# Nanobody variants against an ArsR family regulator

A helical glutamine, whose amide can both donate and accept hydrogen bonds, marks the modelled binding site on the target, an ArsR family transcriptional regulator from Acetobacteraceae. All structures and binding effects described here are computed, not measured.

Target sequence: MSSAVRRALLEDRRWFVLDAIAQMADRRLNADIILMILRNMGRPAGVDDIREDLEHLEREGCVTLERMNVSPGRSLWVATLTAEGLQVRDNTREVPGVALRRPL

Starting nanobody (VHH): QWQLVESGGGLVQAGGSLRLSCTASGFTISTEIMGWYRQTAGNEREWVAFILREGITLYADSVKGRFTISRDNAKNTVYLQMNSLKPEDTAVYYCAAGDLNRLVTTGGADYWGQGTPVTVSS

This is the structural model for those sequences.
């Protein structure tokens, strides 16, 4: 797989992460459910992929993250969409590493 | 006062189809995540399908490709189209609404219907 194709797939996946959170009433969604949604859409992803996506989105101001240790060696990540993140999902704001339009 | 009323259950032969309906009163489904659960005798209630506010759908692996969840916000109604039914699909089907973070567990729905029985004969 070429690096350009891998980058495009990554950028599309990050857009779908924002889209999933945006469809929640309180714009708040835990990472395990984000992963389930992506897999249900037929997009292969692992826990580490989603965590990397969420950390990137946090750095770009698109989400805020709460990271809670729920048991030894297990943490729960909860993402909350910001106003800026909603603009990126709606394609009225651009950030690096996120698709510039609704992916296929 | 809120209410979810399921309809459309019944007896059907294997390979057949049924369409379940769930009409809400006392709240607007367009702001909720809506879902269907089912329960067989002696087992815990399990989720079957969810539909999110702007159309993302989720399906349990056992029904994916055979069942379709949809909603009609104007009628305040959610549907479950069940095709290629198998005897294993025999259960009481429940409509539910709530937050997806809680809905993926059996105790998490804010609203539950009373259930509609579905029997699939071989």
């Amino acid at each position: 797989m070429s690096s350009a194709v891998r980058r495009a797939l990554l950028e599309d996946r990050r857009w779908f992460v924002l889209d999933a959170i945006a469809q929640m009433a309180d714009r708040r969604l835990n990472a395990d459910i984000i992963l389930m949604i992506l897999r249900n859409m037929g997009r292969p992803a692992g826990v580490d992929d989603i965590r990397e996506d969420l950390e990137h989105l946090e750095r770009e101001g698109c989400v805020t993250l709460e990271r809670m240790n729920v048991s030894p060696g297990r943490s729960l990540w909860v993402a909350t969409l910001t106003a800026e993140g909603l603009q990126v999902r709606d394609n009225t704001r651009e950030v690096p590493g996120v698709a510039l339009r609704r992916p296929l | 006062q809120w209410q979810l009323v399921e309809s459309g259950g019944g007896l059907v032969q294997a390979g057949g189809s049924l369409r379940l309906s769930c009409t809400a009163s006392g709240f607007t489904i367009s702001t909720e995540i809506m879902g269907w659960y089912r329960q067989t005798a002696g087992n815990e209630r399990e989720w079957v399908a969810f539909i999110l506010r702007e159309g993302i759908t989720l399906y349990a692996d056992s029904v994916k490709g055979r069942f379709t969840i949809s909603r009609d916000n104007a009628k305040n109604t959610v549907y479950l189209q069940m095709n290629s039914l198998k005897p294993e699909d025999t259960a009481v089907y429940y409509c539910a609404a709530g937050d997806l973070n809680r809905l993926v567990t059996t105790g998490g729905a804010d609203y539950w219907g009373q259930g509609t029985p579905v029997t699939v004969s071989s």

Numbering runs sequentially along each chain and follows no antibody scheme. In the starting model, the binder's CDR2 loop meets target Gln23 and extends to Ile37 and Asn40, while CDR3 lies against target Met24, Leu29, Ile33 and Met36.

## 1. R53E

With R53E, the starting design is predicted to remain by far the better binder. In CDR2, Arg53 rests against target Gln23 and Ala25 and hydrogen-bonds to the Met24 backbone. The glutamate variant cannot be placed reliably on the target. Reversing the charge and removing a hydrogen-bond donor may both contribute.

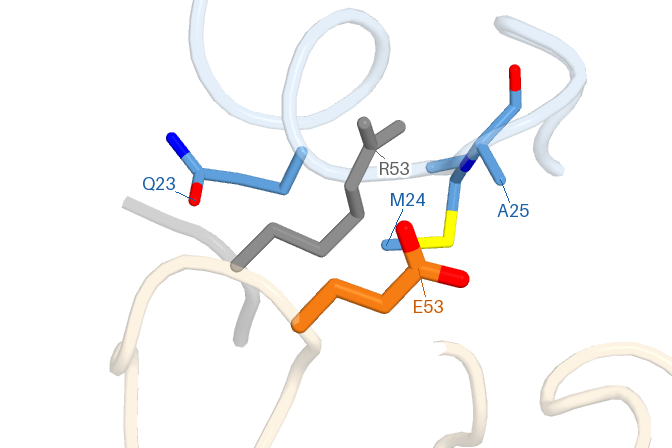
R53E is shown with target Gln23, Met24 and Ala25, with the old side chain gray, the new one orange and target residues blue. Throughout, dashed lines are the polar contacts of just the one model drawn; the description keeps to bonds found in a majority of the models.

## 2. L58H

Predicted binding after L58H is much weaker. Leu58 in CDR2 lies against target Ile37 and Asn40, whereas histidine yields no dependable model of the complex. A polar, flat ring probably suits this largely nonpolar helical surface poorly.

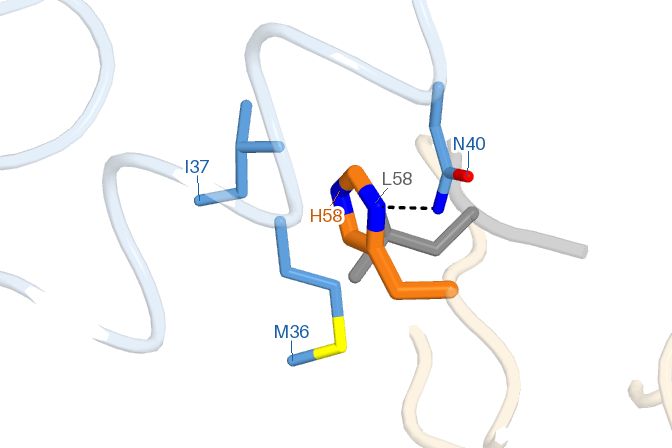
L58H is shown beside target Met36, Ile37 and Asn40.

## 3. L58S

If L58S is introduced, the computed verdict is a large impairment of binding. The binder's placement is again uncertain. Serine is short and polar, and presumably cannot replace the packing of leucine against target Ile37 and Asn40.

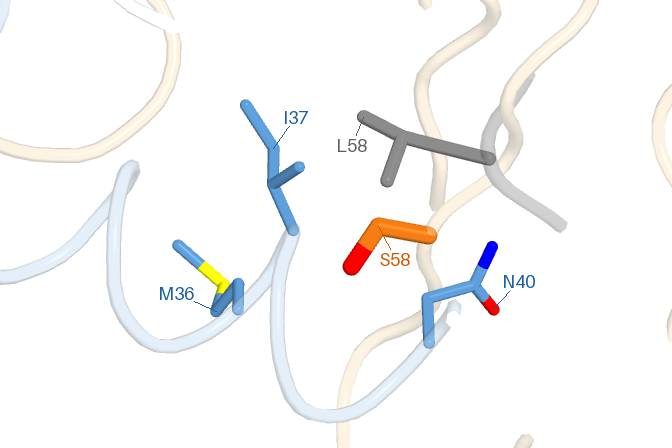
L58S appears with target Met36, Ile37 and Asn40.

## 4. I33V

The I33V variant shows enhanced binding in the prediction and becomes the best design so far. Binder Ile33, in CDR1, sits against target Met24, which the shorter valine only grazes. Binder Arg53 now also leans on Met24, and binder Asp99 is no longer close to the like-charged target Asp26. Removing one carbon may let neighbouring residues settle more favorably.

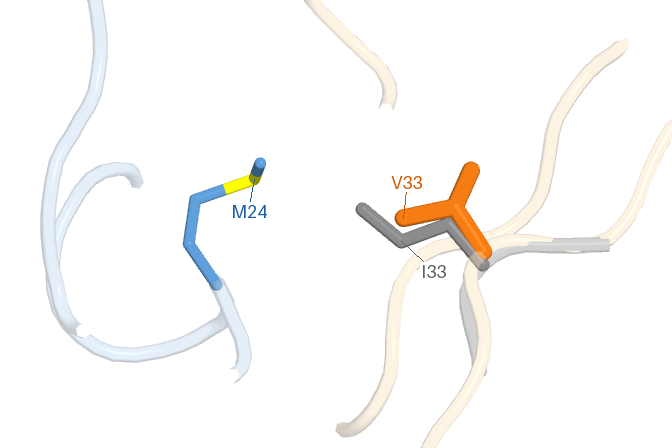
I33V is shown next to target Met24.

## 5. L100I

L100I is expected to weaken binding greatly, so the design with I33V alone is retained. Both leucine and isoleucine at this CDR3 position contact target Met24 and Ile33. The variant even adds packing, of binder Val33 on target Met24 and binder Lys64 on target Asn40, so the contacts do not explain the loss.

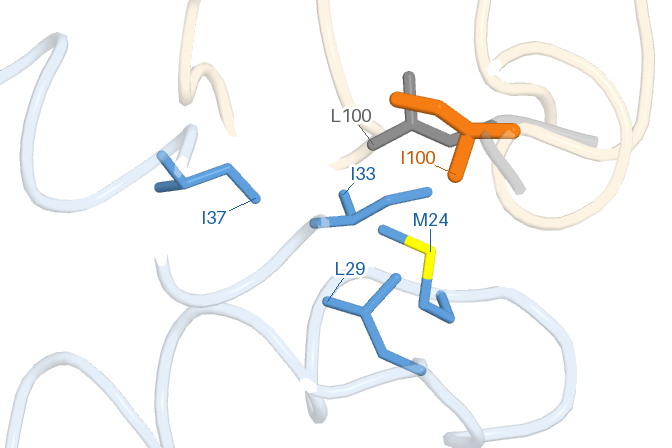
L100I appears among target Met24, Leu29, Ile33 and Ile37.

## 6. V104W

Once V104W is in the sequence, predicted affinity is lower. Tryptophan at this CDR3 position meets target Ile33 and Met36, as valine does, and binder Val33 gains firmer contact with target Met24. The large ring finds no new partner and may simply be harder to accommodate.

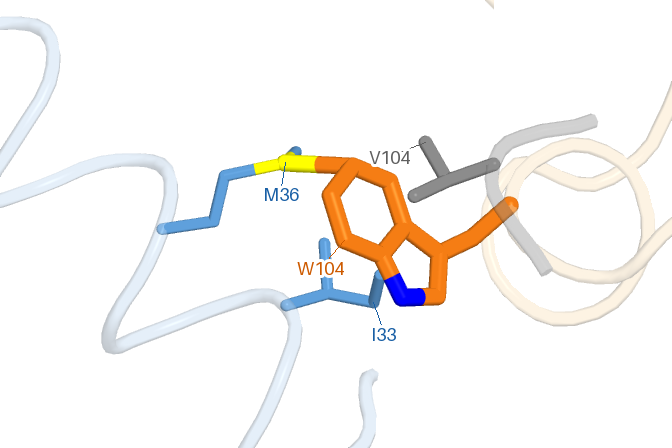
V104W is shown against target Ile33 and Met36.

## 7. N101L

If N101L goes ahead, the best design so far is predicted to remain much the stronger binder. Asn101 in CDR3 touches target Leu29 and hydrogen-bonds to both the backbone and side chain of Asn30. Leucine cannot form these bonds and instead contacts target Ile33, which binder Leu100 and Val104 no longer reach. The asparagine therefore appears to hold the loop in position for its hydrophobic neighbours.

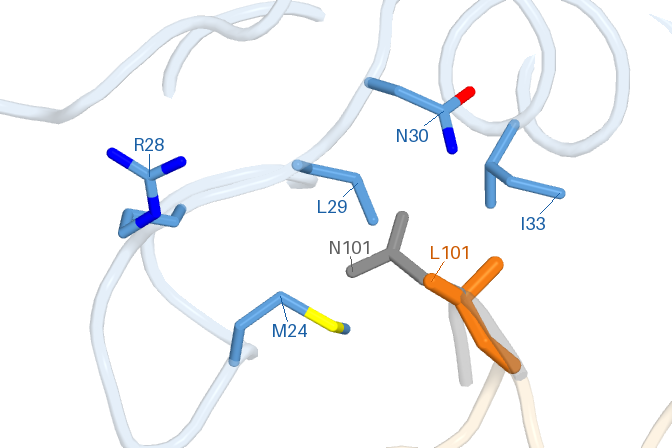
N101L appears with target Met24, Arg28, Leu29, Asn30 and Ile33.

## 8. E54N

Modelled binding after E54N is far weaker. Glu54 in CDR2 forms a salt bridge with target Arg89 and engages target Gln23 through packing and a main-chain hydrogen bond. The asparagine variant has no well-defined bound arrangement. Losing the charge that pairs with Arg89 is a likely cause.

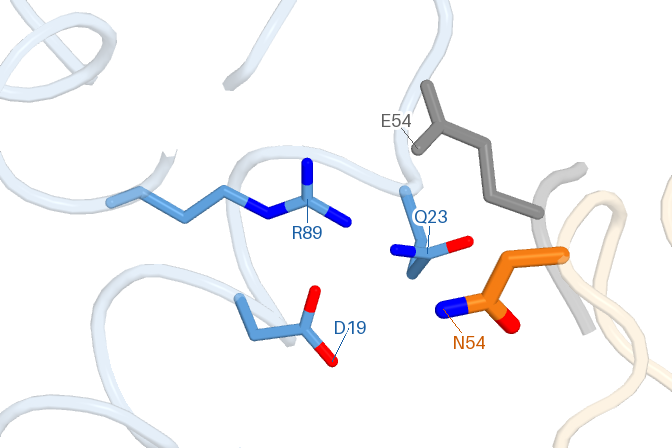
E54N is shown with target Asp19, Gln23 and Arg89.

## 9. L58Y

For L58Y, the computed verdict is severely impaired binding. Binder Leu58 now nestles against target Met36, Ile37 and Asn40, and tyrosine leaves the binding geometry unresolved. With histidine and serine also disfavored, the site seems to select for shape as well as nonpolar character.

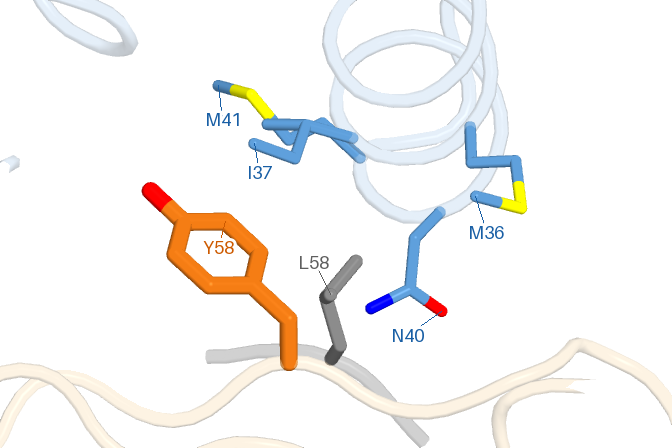
L58Y appears beside target Met36, Ile37, Asn40 and Met41.

## 10. L52G

The L52G variant has enhanced predicted binding, and the change is carried forward with I33V. Leu52 in CDR2 presses on target Gln23, whereas glycine makes only marginal contact. Binder Arg53 gains a backbone-to-backbone hydrogen bond with Gln23, and binder Lys64 gains packing on target Asn40. In exchange, Arg53 stops packing against target Met24 and Ala25, and binder Ile56 leaves target Asp19. Removing the side chain may free the loop's backbone to fit around the glutamine.

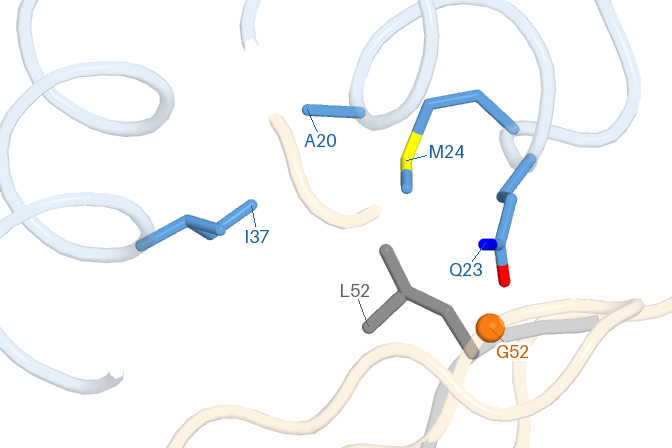
L52G is shown with target Ala20, Gln23, Met24 and Ile37.

## 11. L100I

On this new background, L100I is again expected to weaken binding sharply. Binder Leu100 spans target Met24, Leu29 and Ile33, while isoleucine keeps only Met24. The earlier L100I variant fares poorly without losing partners, so branching next to the backbone may be the underlying problem.

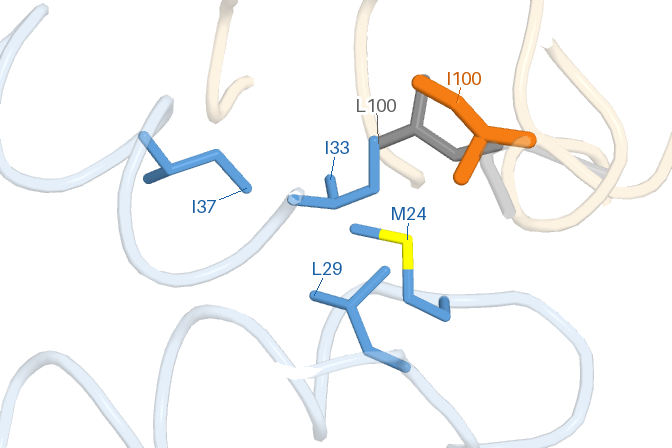
L100I is shown near target Met24, Leu29, Ile33 and Ile37.

## 12. I29F

With I29F in the sequence, computed affinity is higher, and the change joins I33V and L52G in the best design so far. Neither residue at this CDR1 position makes a lasting contact with the target, so the interface offers no direct explanation. Phenylalanine might support the loop from within the nanobody.

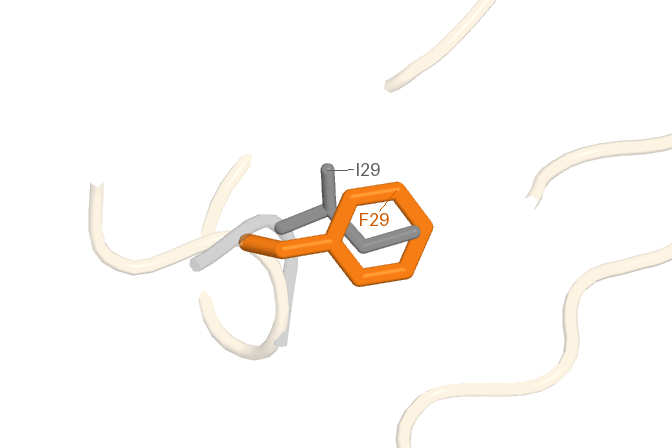
I29F is shown with no target residue close enough to be drawn.

## 13. G52S

If G52S is made, the best design so far is predicted to outperform the variant by a wide margin. Serine packs against target Gln23 and hydrogen-bonds to it, where glycine merely brushes it. However, binder Arg53 trades its backbone bond with Gln23 for a hydrogen bond to the target Ala22 backbone, and binder Glu54 approaches the like-charged target Asp19. Binder Ile56 loses target Met41, and binder Tyr59 loses its main-chain bond to target Asn40. The local gain seems to come at the cost of shifting CDR2.

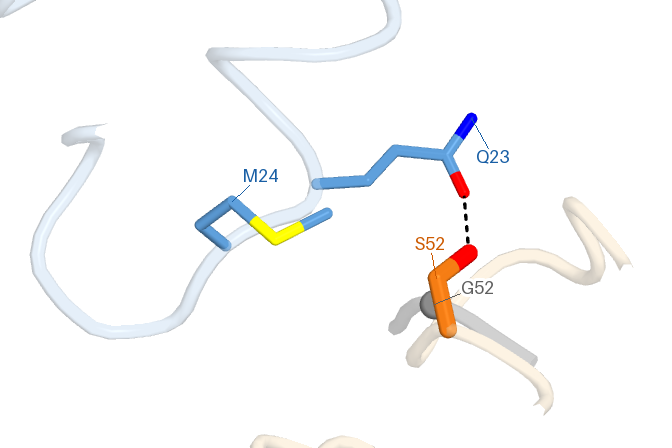
G52S appears beside target Gln23 and Met24.

## 14. L58I

Binding after L58I is predicted to be much weaker. Isoleucine retains leucine's partners, target Met36, Ile37 and Asn40, so the contacts alone do not account for the result. Because the two residues are isomers, the position of the branch probably matters.

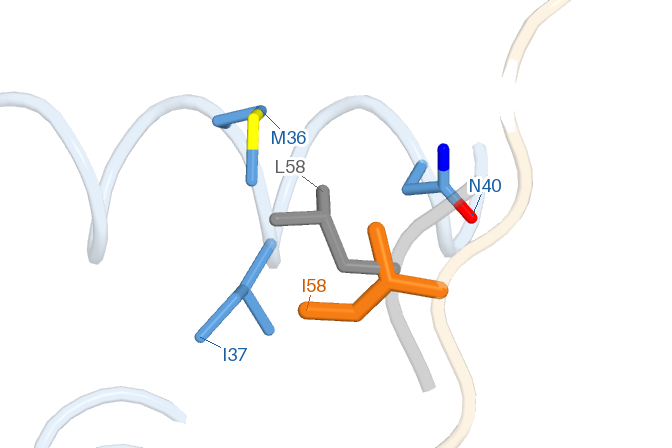
L58I is shown against target Met36, Ile37 and Asn40.

## 15. G52Y

Introducing G52Y brings a large predicted impairment of binding. Binder Gly52 only skims target Gln23, and tyrosine in its place gives no trustworthy bound structure. Leucine, serine and tyrosine all trail glycine, suggesting that the loop needs either the space or the backbone freedom that glycine provides.

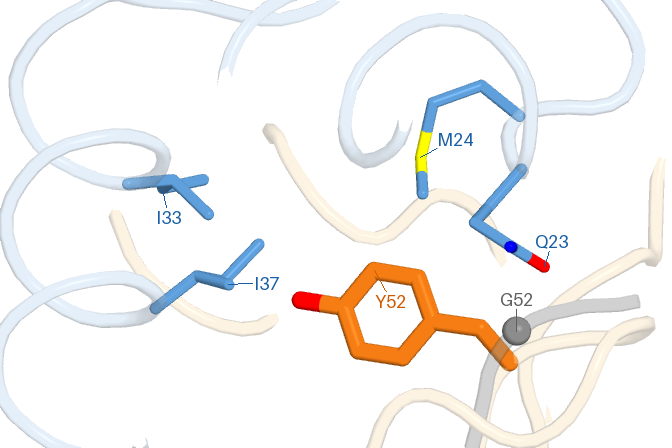
G52Y appears with target Gln23, Met24, Ile33 and Ile37.

## 16. G55Q

The G55Q variant shows diminished binding in the model. This CDR2 position keeps its main-chain hydrogen bond to target Gln23, and the new side chain adds no contact. The cause is not evident, although glycine may adopt the loop's turn more easily.

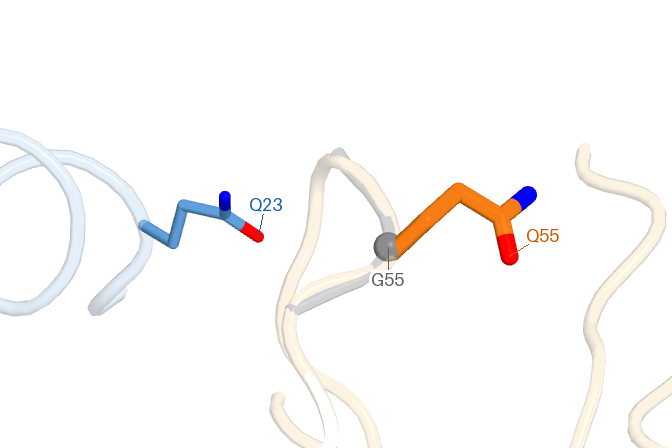
G55Q is shown next to target Gln23.

## 17. L100Y

L100Y is expected to weaken binding greatly. Tyrosine reaches target Met24, Leu29 and Ile33, just as binder Leu100 does, so no lost partner explains the decline. Together with the isoleucine variants, this suggests a patch closely matched to the shape of leucine.

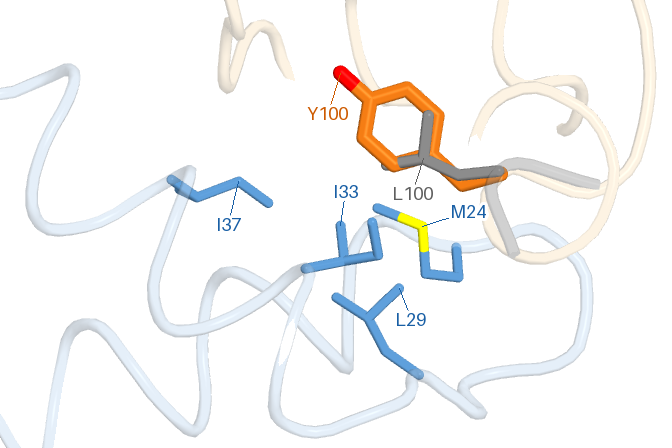
L100Y appears among target Met24, Leu29, Ile33 and Ile37.

## The best design and what the target favors

The best design overall carries I29F, I33V and L52G. It is predicted to bind far better than the starting nanobody, and its interface is modelled with confidence.

Final sequence: QWQLVESGGGLVQAGGSLRLSCTASGFTFSTEVMGWYRQTAGNEREWVAFIGREGITLYADSVKGRFTISRDNAKNTVYLQMNSLKPEDTAVYYCAAGDLNRLVTTGGADYWGQGTPVTVSS

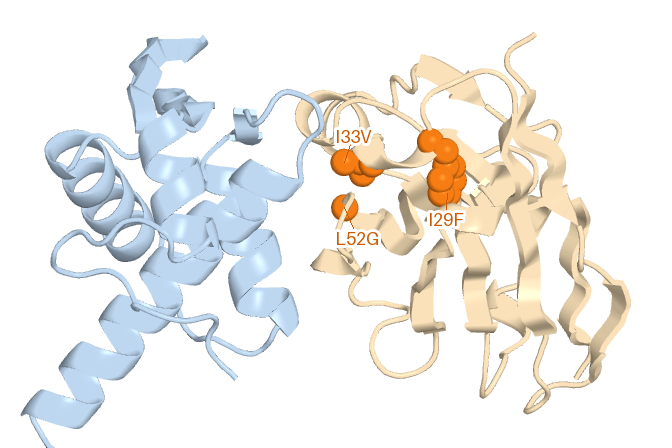
The whole final complex is shown with the target pale blue, the binder pale orange and the side chains that differ from the start as orange spheres.

The predictions favor a CDR2 whose backbone, from Arg53 to Ile56, hydrogen-bonds to target Gln23. Among the residues tried, glycine is preferred at binder positions 52 and 55, arginine at 53, and glutamate at 54, where it pairs with target Arg89.

On the hydrophobic surface, they favor leucine at binder position 58, against target Met36, Ile37 and Asn40, and at 100, against target Met24, Leu29 and Ile33. Compact valines suit binder positions 33 and 104, and binder Asn101 supplies a polar anchor to the target strand at Arg28 and Asn30. Phenylalanine is preferred at binder position 29, away from direct contact. Binder Trp47 on target Met36, and binder Tyr59 and Lys64 on target Asn40, extend the interface but are not varied.

The predictions argue against adding side chains to these CDR2 glycines, reversing the charge at binder position 53, neutralizing 54, making 101 hydrophobic or placing a bulky ring at 104. They also disfavor every tested replacement of binder Leu58 and Leu100, even one as conservative as isoleucine.